# A nanobody against a DUF4911 protein from Veillonella

A surface that mixes greasy side chains with exposed backbone poses two chemical problems: a binder must cover the nonpolar groups and satisfy any polar ones it buries. The target here, a DUF4911 domain-containing protein from an unclassified Veillonella, offered such a surface across its helices, loops and a strand. Every verdict on binding below rests on a computed assessment of predicted structures, with nothing measured.

Target sequence: MQTQAIAYDPQYVYFQIDRSQTNYVNRILEGYEYVGVMTTVNTEGLCMIRTTESTRELAKEILQSLPVSVTLLDTIE

Starting nanobody: QVQLQESGGGLVQPGGSLRLSCAASGRTSGRRSSSWFRQAPGKEREFVAVAIRIRDRTFYADSVQGRFTVSRDDAKNTVYLQMNSLKPEDTAVYYCAINIRISKYYSELYWGQGTQVTVSA

In silico complex, binder last:
């Protein structure tokens, strides 16, 4: 388990997807105005969304609706 | 348990149209999105279209944008893919998938068995 390189920041939403799907997920997030900016954290599919306090929960709901497997990391690491 | 049944595939000439259906049965509560993927021989499965419940948004792969339309009928637990202006490169097995929320922290796609679409003169 390699989680030491990631500092948890409650302001942001962290999630894991397959690395081949990062561009696809980013395009969907851009289609949801006012959600936040997605950034890849590493080359293995770890991502984050730069959200505000008011958009954080909406961002999580959108991620959990995508046609890809998504694992949220915001409460464990 | 969720089961998905695709239908509506077949042989069509270039420029033609087909409408695919995907009927869901079983435990469909918690469904957040319904989507279509396709796989041509010798190629990896690729995204085609998705309908997401949040703000009723639809998204498409660039290769089908403007030609394909995804829609859903929640009363029938069915999602549709209207395919217009079909091209030979649209030839593939088309798969329906639904996103089911597994827990607060992750979700999973459930897949149908596929329906063949062939676009050929």
């Amino acid at each position: 388990m390699q989680t030491q390189a990631i500092a948890y920041d409650p302001q942001y939403v962290y999630f894991q997807i397959d690395r081949s799907q990062t561009n696809y997920v980013n395009r969907i997030l851009e289609g949801y105005e006012y959600v936040g900016v997605m950034t890849t954290v590493n080359t293995e599919g770890l991502c984050m969304i730069r959200t505000t306090e008011s958009t954080r929960e909406l961002a999580k709901e959108i991620l959990q609706s995508l046609p890809v497997s998504v694992t949220l990391l915001d409460t464990i690491e | 348990q969720v089961q998905l049944q695709e239908s509506g595939g077949g042989l069509v000439q270039p420029g033609g149209s087909l409408r695919l259906s995907c009927a869901a049965s079983g435990r469909t509560s918690g469904r957040r999105s319904s989507s279509w993927f396709r796989q041509a021989p010798g190629k990896e499965r690729e995204f085609v279209a998705v309908a997401i419940r949040i703000r009723d948004r639809t998204f498409y792969a660039d290769s089908v944008q403007g030609r394909f339309t995804v829609s859903r009928d929640d009363a029938k637990n069915t999602v549709y893919l209207q395919m217009n202006s079909l091209k030979p490169e649209d030839t593939a097995v088309y798969y329906c998938a639904i996103n089911i929320r597994i827990s607060k922290y992750y979700s999973e796609l459930y897949w149908g068995q596929g329906t063949q679409v062939t676009v050929s003169a």

Numbering is sequential along each chain, not an antibody scheme, and residues belong to the nanobody unless assigned to the target. At the start, CDR2 lay against target Y32, CDR3 followed target Q64 through L72, and CDR1 touched target S65. In the framework, F37 and F47 met target P67 and Y24, respectively, and D62 formed a salt bridge with target R27. Each mutant was compared with the baseline, the best design up to that point.

## Along the target's E61 to L72 stretch

The S35K and I54V changes together seemed to hurt predicted binding severely. S35 in CDR1 had only grazed target P67, while I54 in CDR2 had rested on target Y32, E61 and I62 and made a backbone hydrogen bond to that tyrosine. The mutant had no reliable pose. A long, charged lysine may have fitted poorly beside the proline, though the pair could not establish this. The baseline stood.

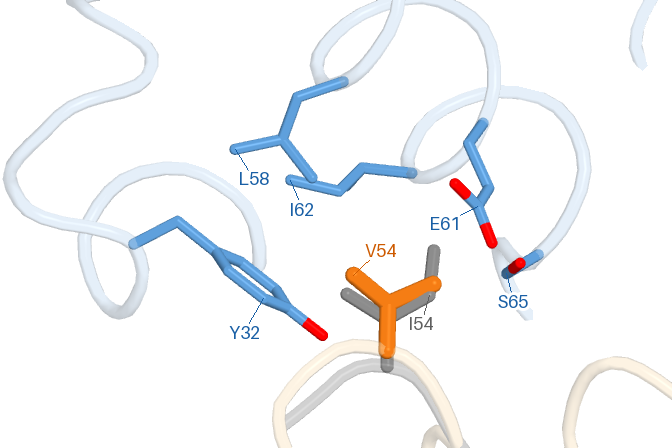
I54V near target Y32, E61 and I62, with the old side chain gray, the new one orange and target residues blue. The close-ups each come from a single predicted structure, whose polar contacts are dashed; the text counts only contacts that most of the models share.

Think of R101Y with Y105I, both in CDR3, as roughly neutral for predicted binding. Y101 made no steady contact where arginine had hydrogen-bonded to target Q64. Position 105 exchanged backbone pairing with target L72 for a backbone hydrogen bond to target Q64. Neither original contact appeared indispensable, but the edits were not kept.

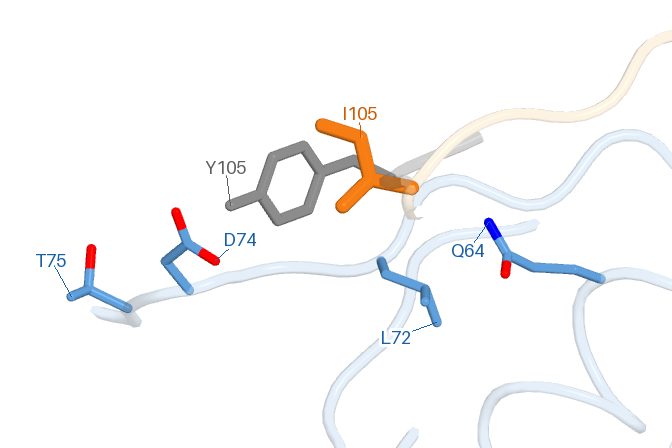
Y105I beside target Q64, L72 and D74.

Given S33Y and Y105F, the model expected diminished binding, and the baseline stayed. S33 in CDR1 had hydrogen-bonded to the backbone of target S65, and Y105 had paired with target L72; the mutant could not be placed with confidence. Since position 105 had tolerated isoleucine, the bulky ring at 33 was the likelier cause.

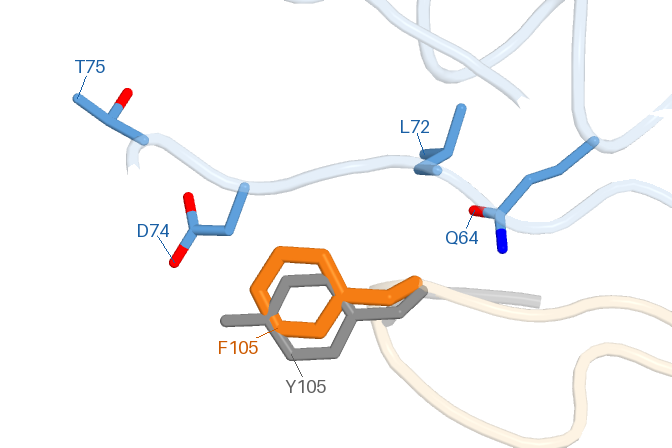
Y105F beside target Q64, L72 and D74.

## CDR2 and the target's Y32 loop

The R55S and R57V changes seemed to do great harm to modelled binding and were dropped. Both arginines had lain against target Y32, with R55 hydrogen-bonding to the backbone of target E33 and R57 to that of target G31. No dependable pose remained, perhaps because serine and valine lacked the reach for either job.

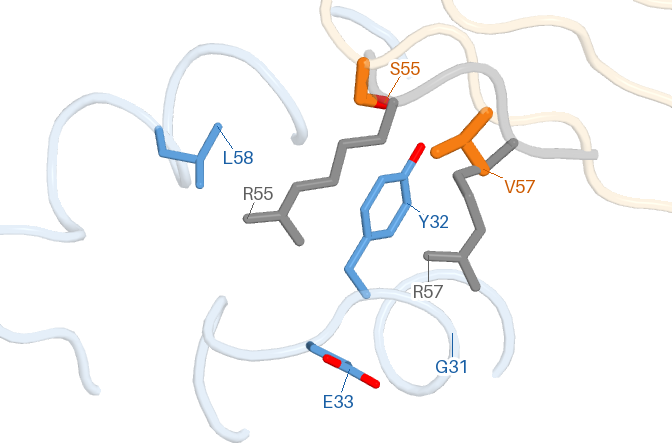
R55S and R57V near target G31, Y32 and E33.

Think of R57L alone as a downgrade to predicted binding. It too gave no trustworthy pose and was discarded. Leucine has neither arginine's hydrogen bond donors for target G31 nor a flat group to lay against target Y32, so greasiness alone appeared insufficient here.

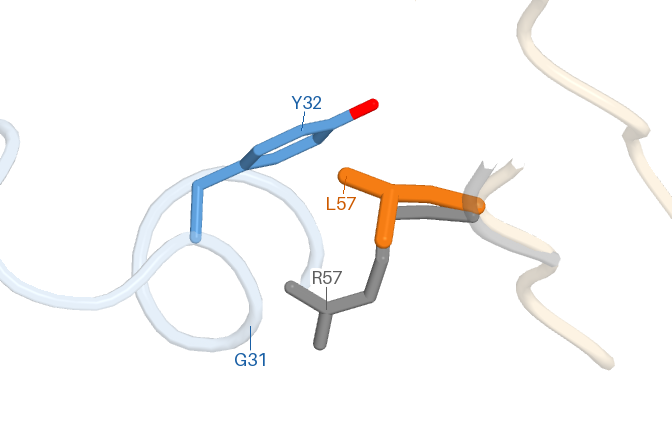
R57L laid onto the earlier design's pose, beside target G31 and Y32.

Given I54V and K104D, the model expected essentially unaltered binding, so the baseline remained. V54 kept all of isoleucine's contacts, while D104 in CDR3 lost the backbone hydrogen bond to target Q64. Elsewhere, R32 gained a salt bridge with target E61, and L109 left target V68. This tolerance of valine pointed to S35K as the trouble in the first mutant.

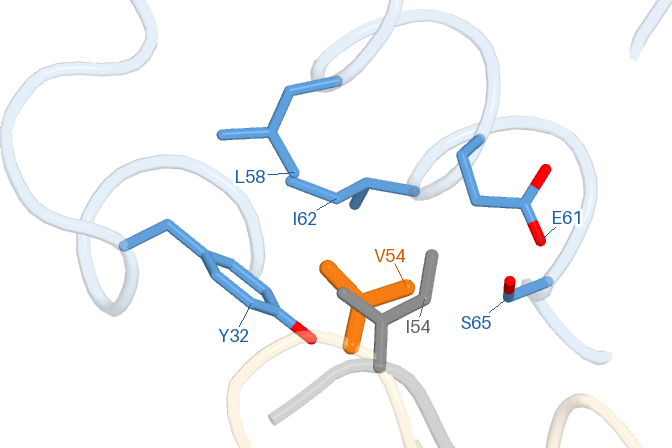
I54V among target Y32, L58, E61, I62 and S65.

## Around target S65, P67 and Y32

The S33W change seemed to hurt predicted binding badly and was rejected. Tryptophan removed the hydroxyl available to the backbone of target S65, and no convincing pose emerged. Together with S33Y, this suggested that the position had little room for a ring.

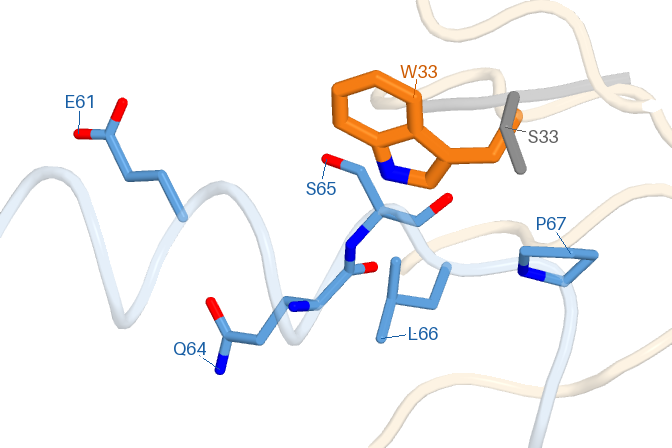
S33W laid onto the earlier design's pose, near target Q64, S65 and P67.

Think of V50I with I52Y as a large downgrade to modelled binding. In CDR2, V50 had packed against target P67 and I52 against target Y32. Both edits added bulk, and the mutant lacked a reliable pose. Crowding at either site was plausible, and neither edit was kept.

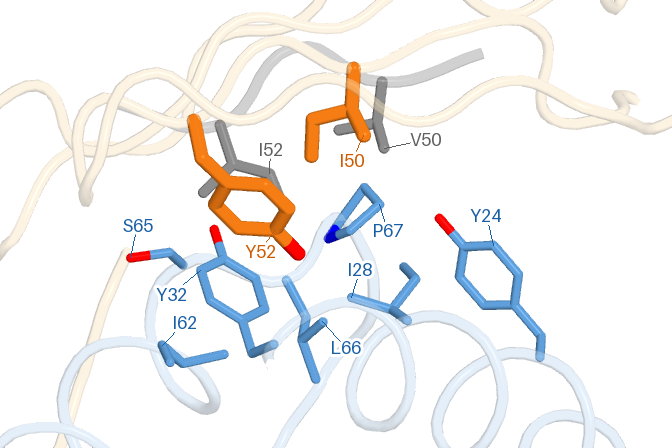
V50I and I52Y near target Y32, I62 and P67.

Given V50P and F59K, the model expected greatly diminished binding, leaving the baseline in place. V50 had met target P67, and F59 in CDR2 had covered target I28, G31 and Y32. The complex could no longer be confidently modelled. Proline may have distorted the nanobody's strand, or lysine may have brought charge to a nonpolar patch.

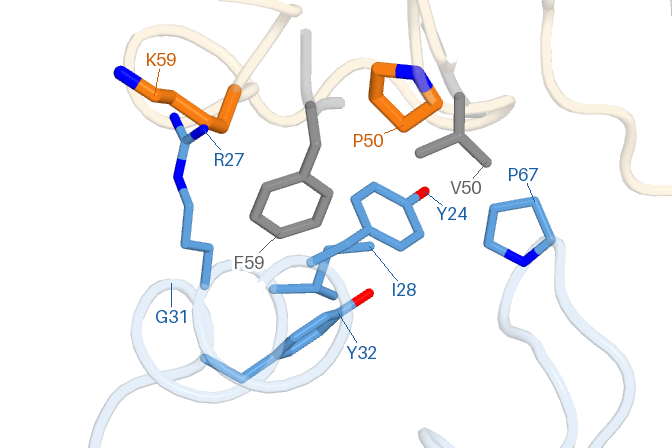
V50P and F59K laid onto the earlier design's pose, near target I28, G31, Y32 and P67.

The I54L and R57F changes seemed to help predicted binding, and this mutant became the baseline. L54 kept the backbone hydrogen bond to target Y32 and the packing on target E61 and I62, but no longer packed on the tyrosine. F57 gave up the hydrogen bond to target G31 and lay against that glycine and target Y32.

Neighbors shifted too: F59 traded those two residues for target R27, R55 left target Y32, F37 reached target Y24, and I52 reached target S65. A flat ring may have substituted for arginine better than leucine had, but neither edit was tested alone.

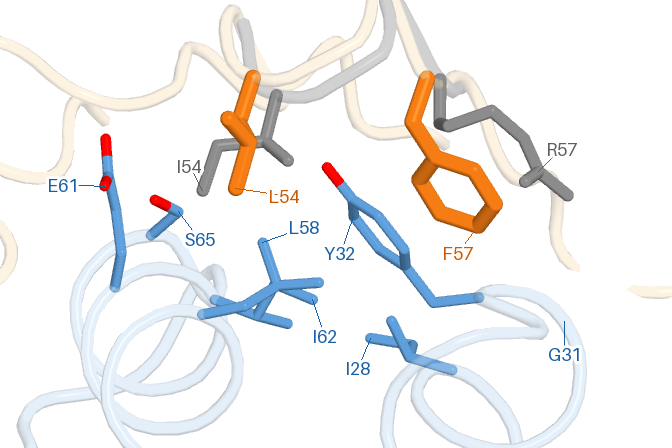
I54L and R57F among target G31, Y32, E61 and I62.

## CDR3 against the target's backbone

Think of N99T as an upgrade to predicted binding, and it was carried forward. In the baseline, N99 had hydrogen-bonded to the backbone of target Q64, L66 and V68. Threonine kept only the bond to target L66 and the packing on target S65, while L109 lost touch with target V68. The contacts did not explain the gain, although a compact, branched side chain may have steadied the base of CDR3.

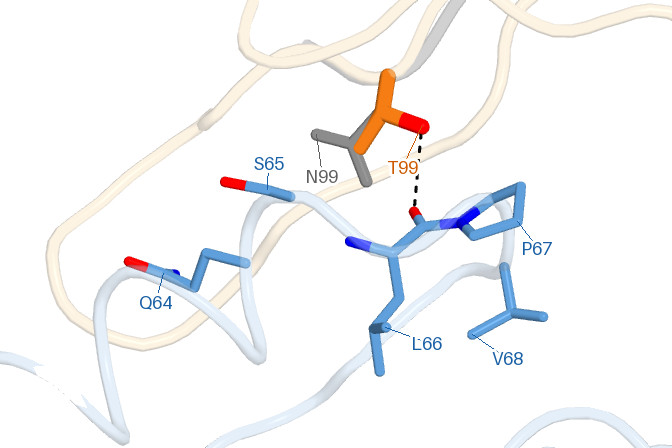
N99T beside target Q64, S65, L66 and V68.

Given F57I and S107R, the model expected far weaker binding, and both were discarded. F57 had covered target G31 and Y32, while S107 had sat against target Q64 and paired its backbone with target V70. No credible pose was found. Isoleucine may have shared leucine's shortcomings at 57, and arginine may have crowded the backbone pairing.

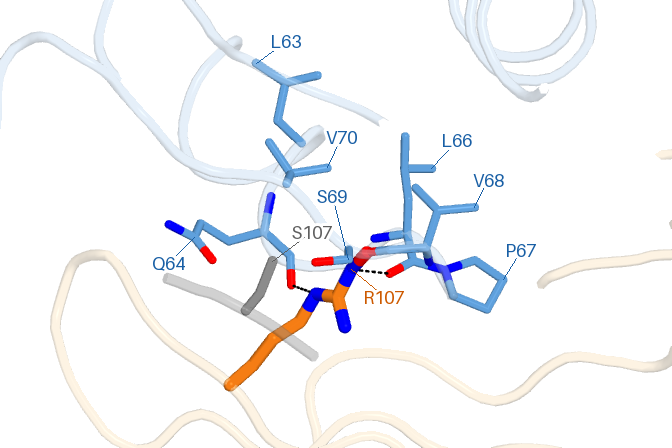
S107R near target Q64, S69 and V70.

The F57R and L109M changes seemed to improve modelled binding, making this mutant the baseline. R57 recovered its hydrogen bond to target G31 and still packed on target Y32. Where leucine had touched only target P67, M109 also reached target V68 and made a backbone hydrogen bond to target S69. F59 returned from target R27 to target G31 and Y32, and F47 gained target I28, while I52 and T99 left target S65. Either edit could have driven the gain.

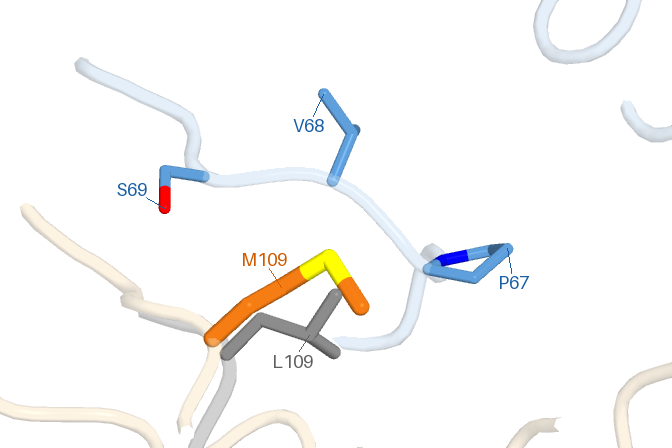
L109M beside target P67, V68 and S69.

Think of E108K with M109L as about neutral for predicted binding; the baseline held. Position 108 only brushed target S69 with either charge. L109 reproduced methionine's contacts, though Y106 lost its packing on target T71. Methionine therefore seemed inessential, hinting that restoring R57 had mattered in the preceding mutant.

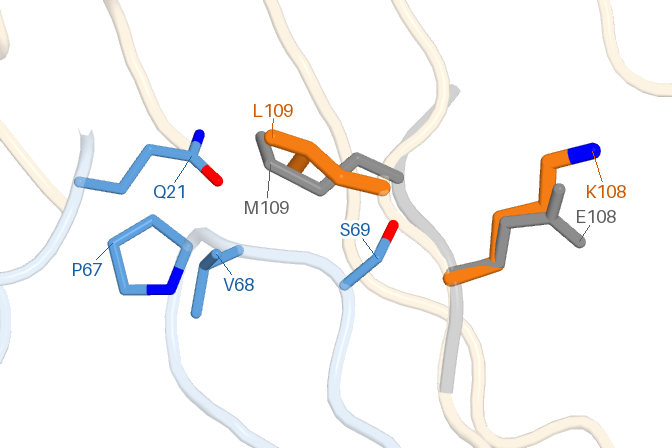
E108K and M109L near target P67, V68 and S69.

## CDR contacts with the target's helices

Given I52L and L54P, the model expected sharply diminished binding, and neither was kept. L52 added target S65 to its contact with target Y32. P54 retained target E61 and I62, touched target Y32 and S65, and made a backbone hydrogen bond to the tyrosine. R32 and T99 also gained contacts with target S65.

Farther away, however, F37 lost target Y24, F47 lost target I28, and M109 lost its bond to target S69. A reshaped CDR2 may have shifted the whole nanobody, so that local gains cost contacts elsewhere.

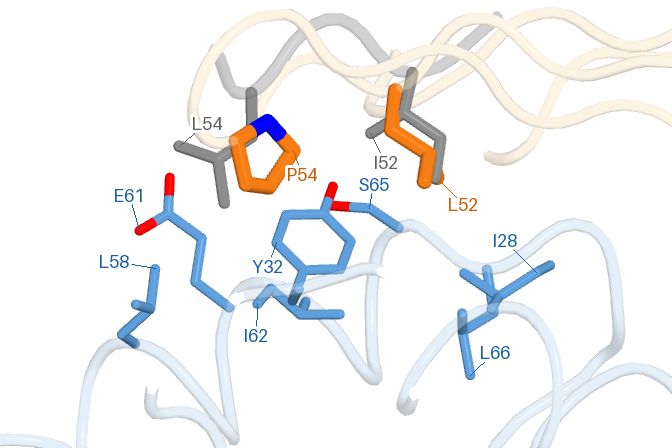
I52L and L54P among target Y32, E61, I62 and S65.

The R57H and F59V changes seemed to hurt predicted binding and were set aside. H57 still packed on target Y32 but lacked the hydrogen bond to target G31. V59 touched only target I28, where phenylalanine had also covered target G31 and Y32. Both shorter side chains plausibly left this patch less well covered.

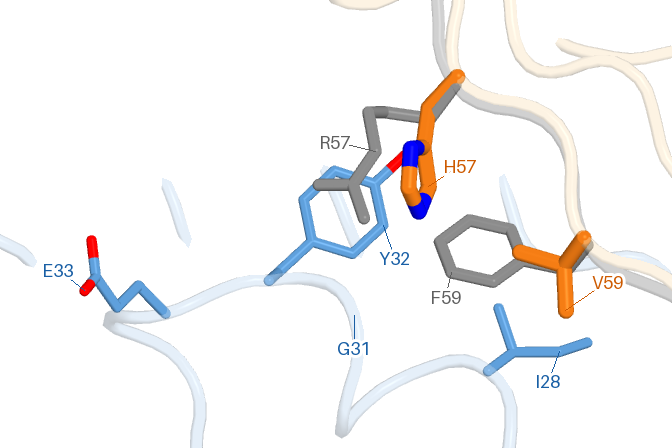
R57H and F59V near target I28, G31 and Y32.

Think of R32Q with T99N as a large downgrade to predicted binding, which left the baseline unchanged. Q32 in CDR1 kept arginine's packing on target Q64 and S65. N99 added a hydrogen bond to the backbone of target V68 alongside the one to target L66, while F47 lost target I28. These small shifts did not explain so large a fall. It agreed with the earlier preference for threonine, though losing a positive charge near target E61 may also have contributed.

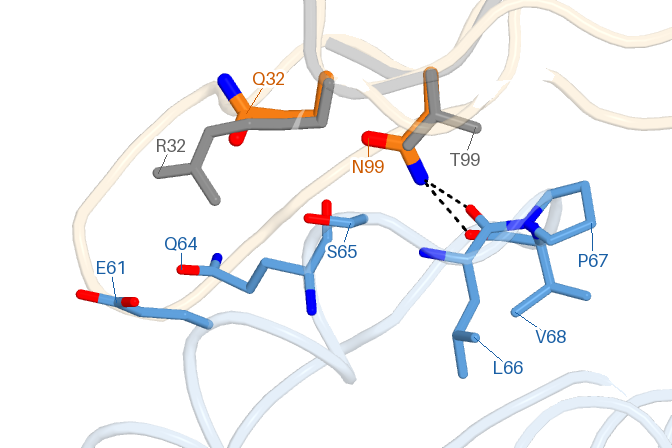
R32Q and T99N near target E61, Q64, S65 and L66.

## What this target wants

The best design carried I54L, N99T and L109M, with position 57 back at arginine. Its predicted binding was far better than the starting nanobody's, and its modelled interface was moderately confident.

Final nanobody: QVQLQESGGGLVQPGGSLRLSCAASGRTSGRRSSSWFRQAPGKEREFVAVAIRLRDRTFYADSVQGRFTVSRDDAKNTVYLQMNSLKPEDTAVYYCAITIRISKYYSEMYWGQGTQVTVSA

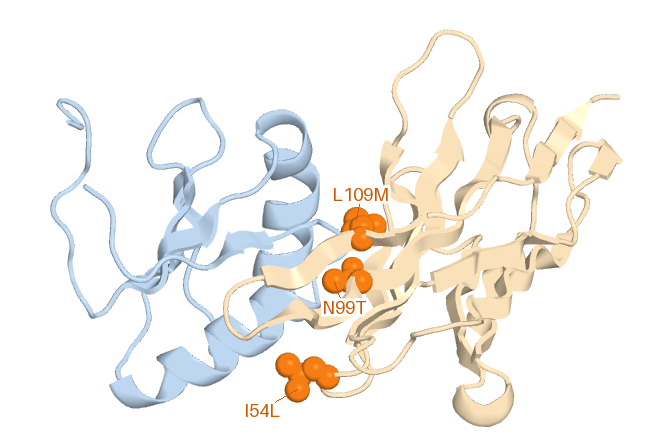
The whole final complex, with the target pale blue, the nanobody pale orange and the side chains that differ from the start as orange spheres.

Around target I28, G31 and Y32, the predictions favored phenylalanine at 59 and arginine at 57, where phenylalanine was also workable. Medium aliphatic side chains suited 52, against target Y32, and 54, against target E61 and I62. Target P67 was enclosed by F37, F47, V50 and methionine or leucine at 109, with the framework rings also covering target Y24 and D62 pairing with target R27.

Along the target's exposed backbone, the predictions favored small hydroxyl side chains: serine at 33 for target S65 and threonine at 99 for target L66. Serine also remained at 107, whose backbone paired with target V70. Positions 101, 104, 105 and 108 appeared more forgiving.

The predictions argued most directly against a large ring at 33 and an aliphatic side chain at 57. On the weaker evidence of paired edits, they also disfavored lysine at 35, added bulk at 50, 52 or 107, proline at 50 or 54, and giving up R32, R55 or the ring at 59.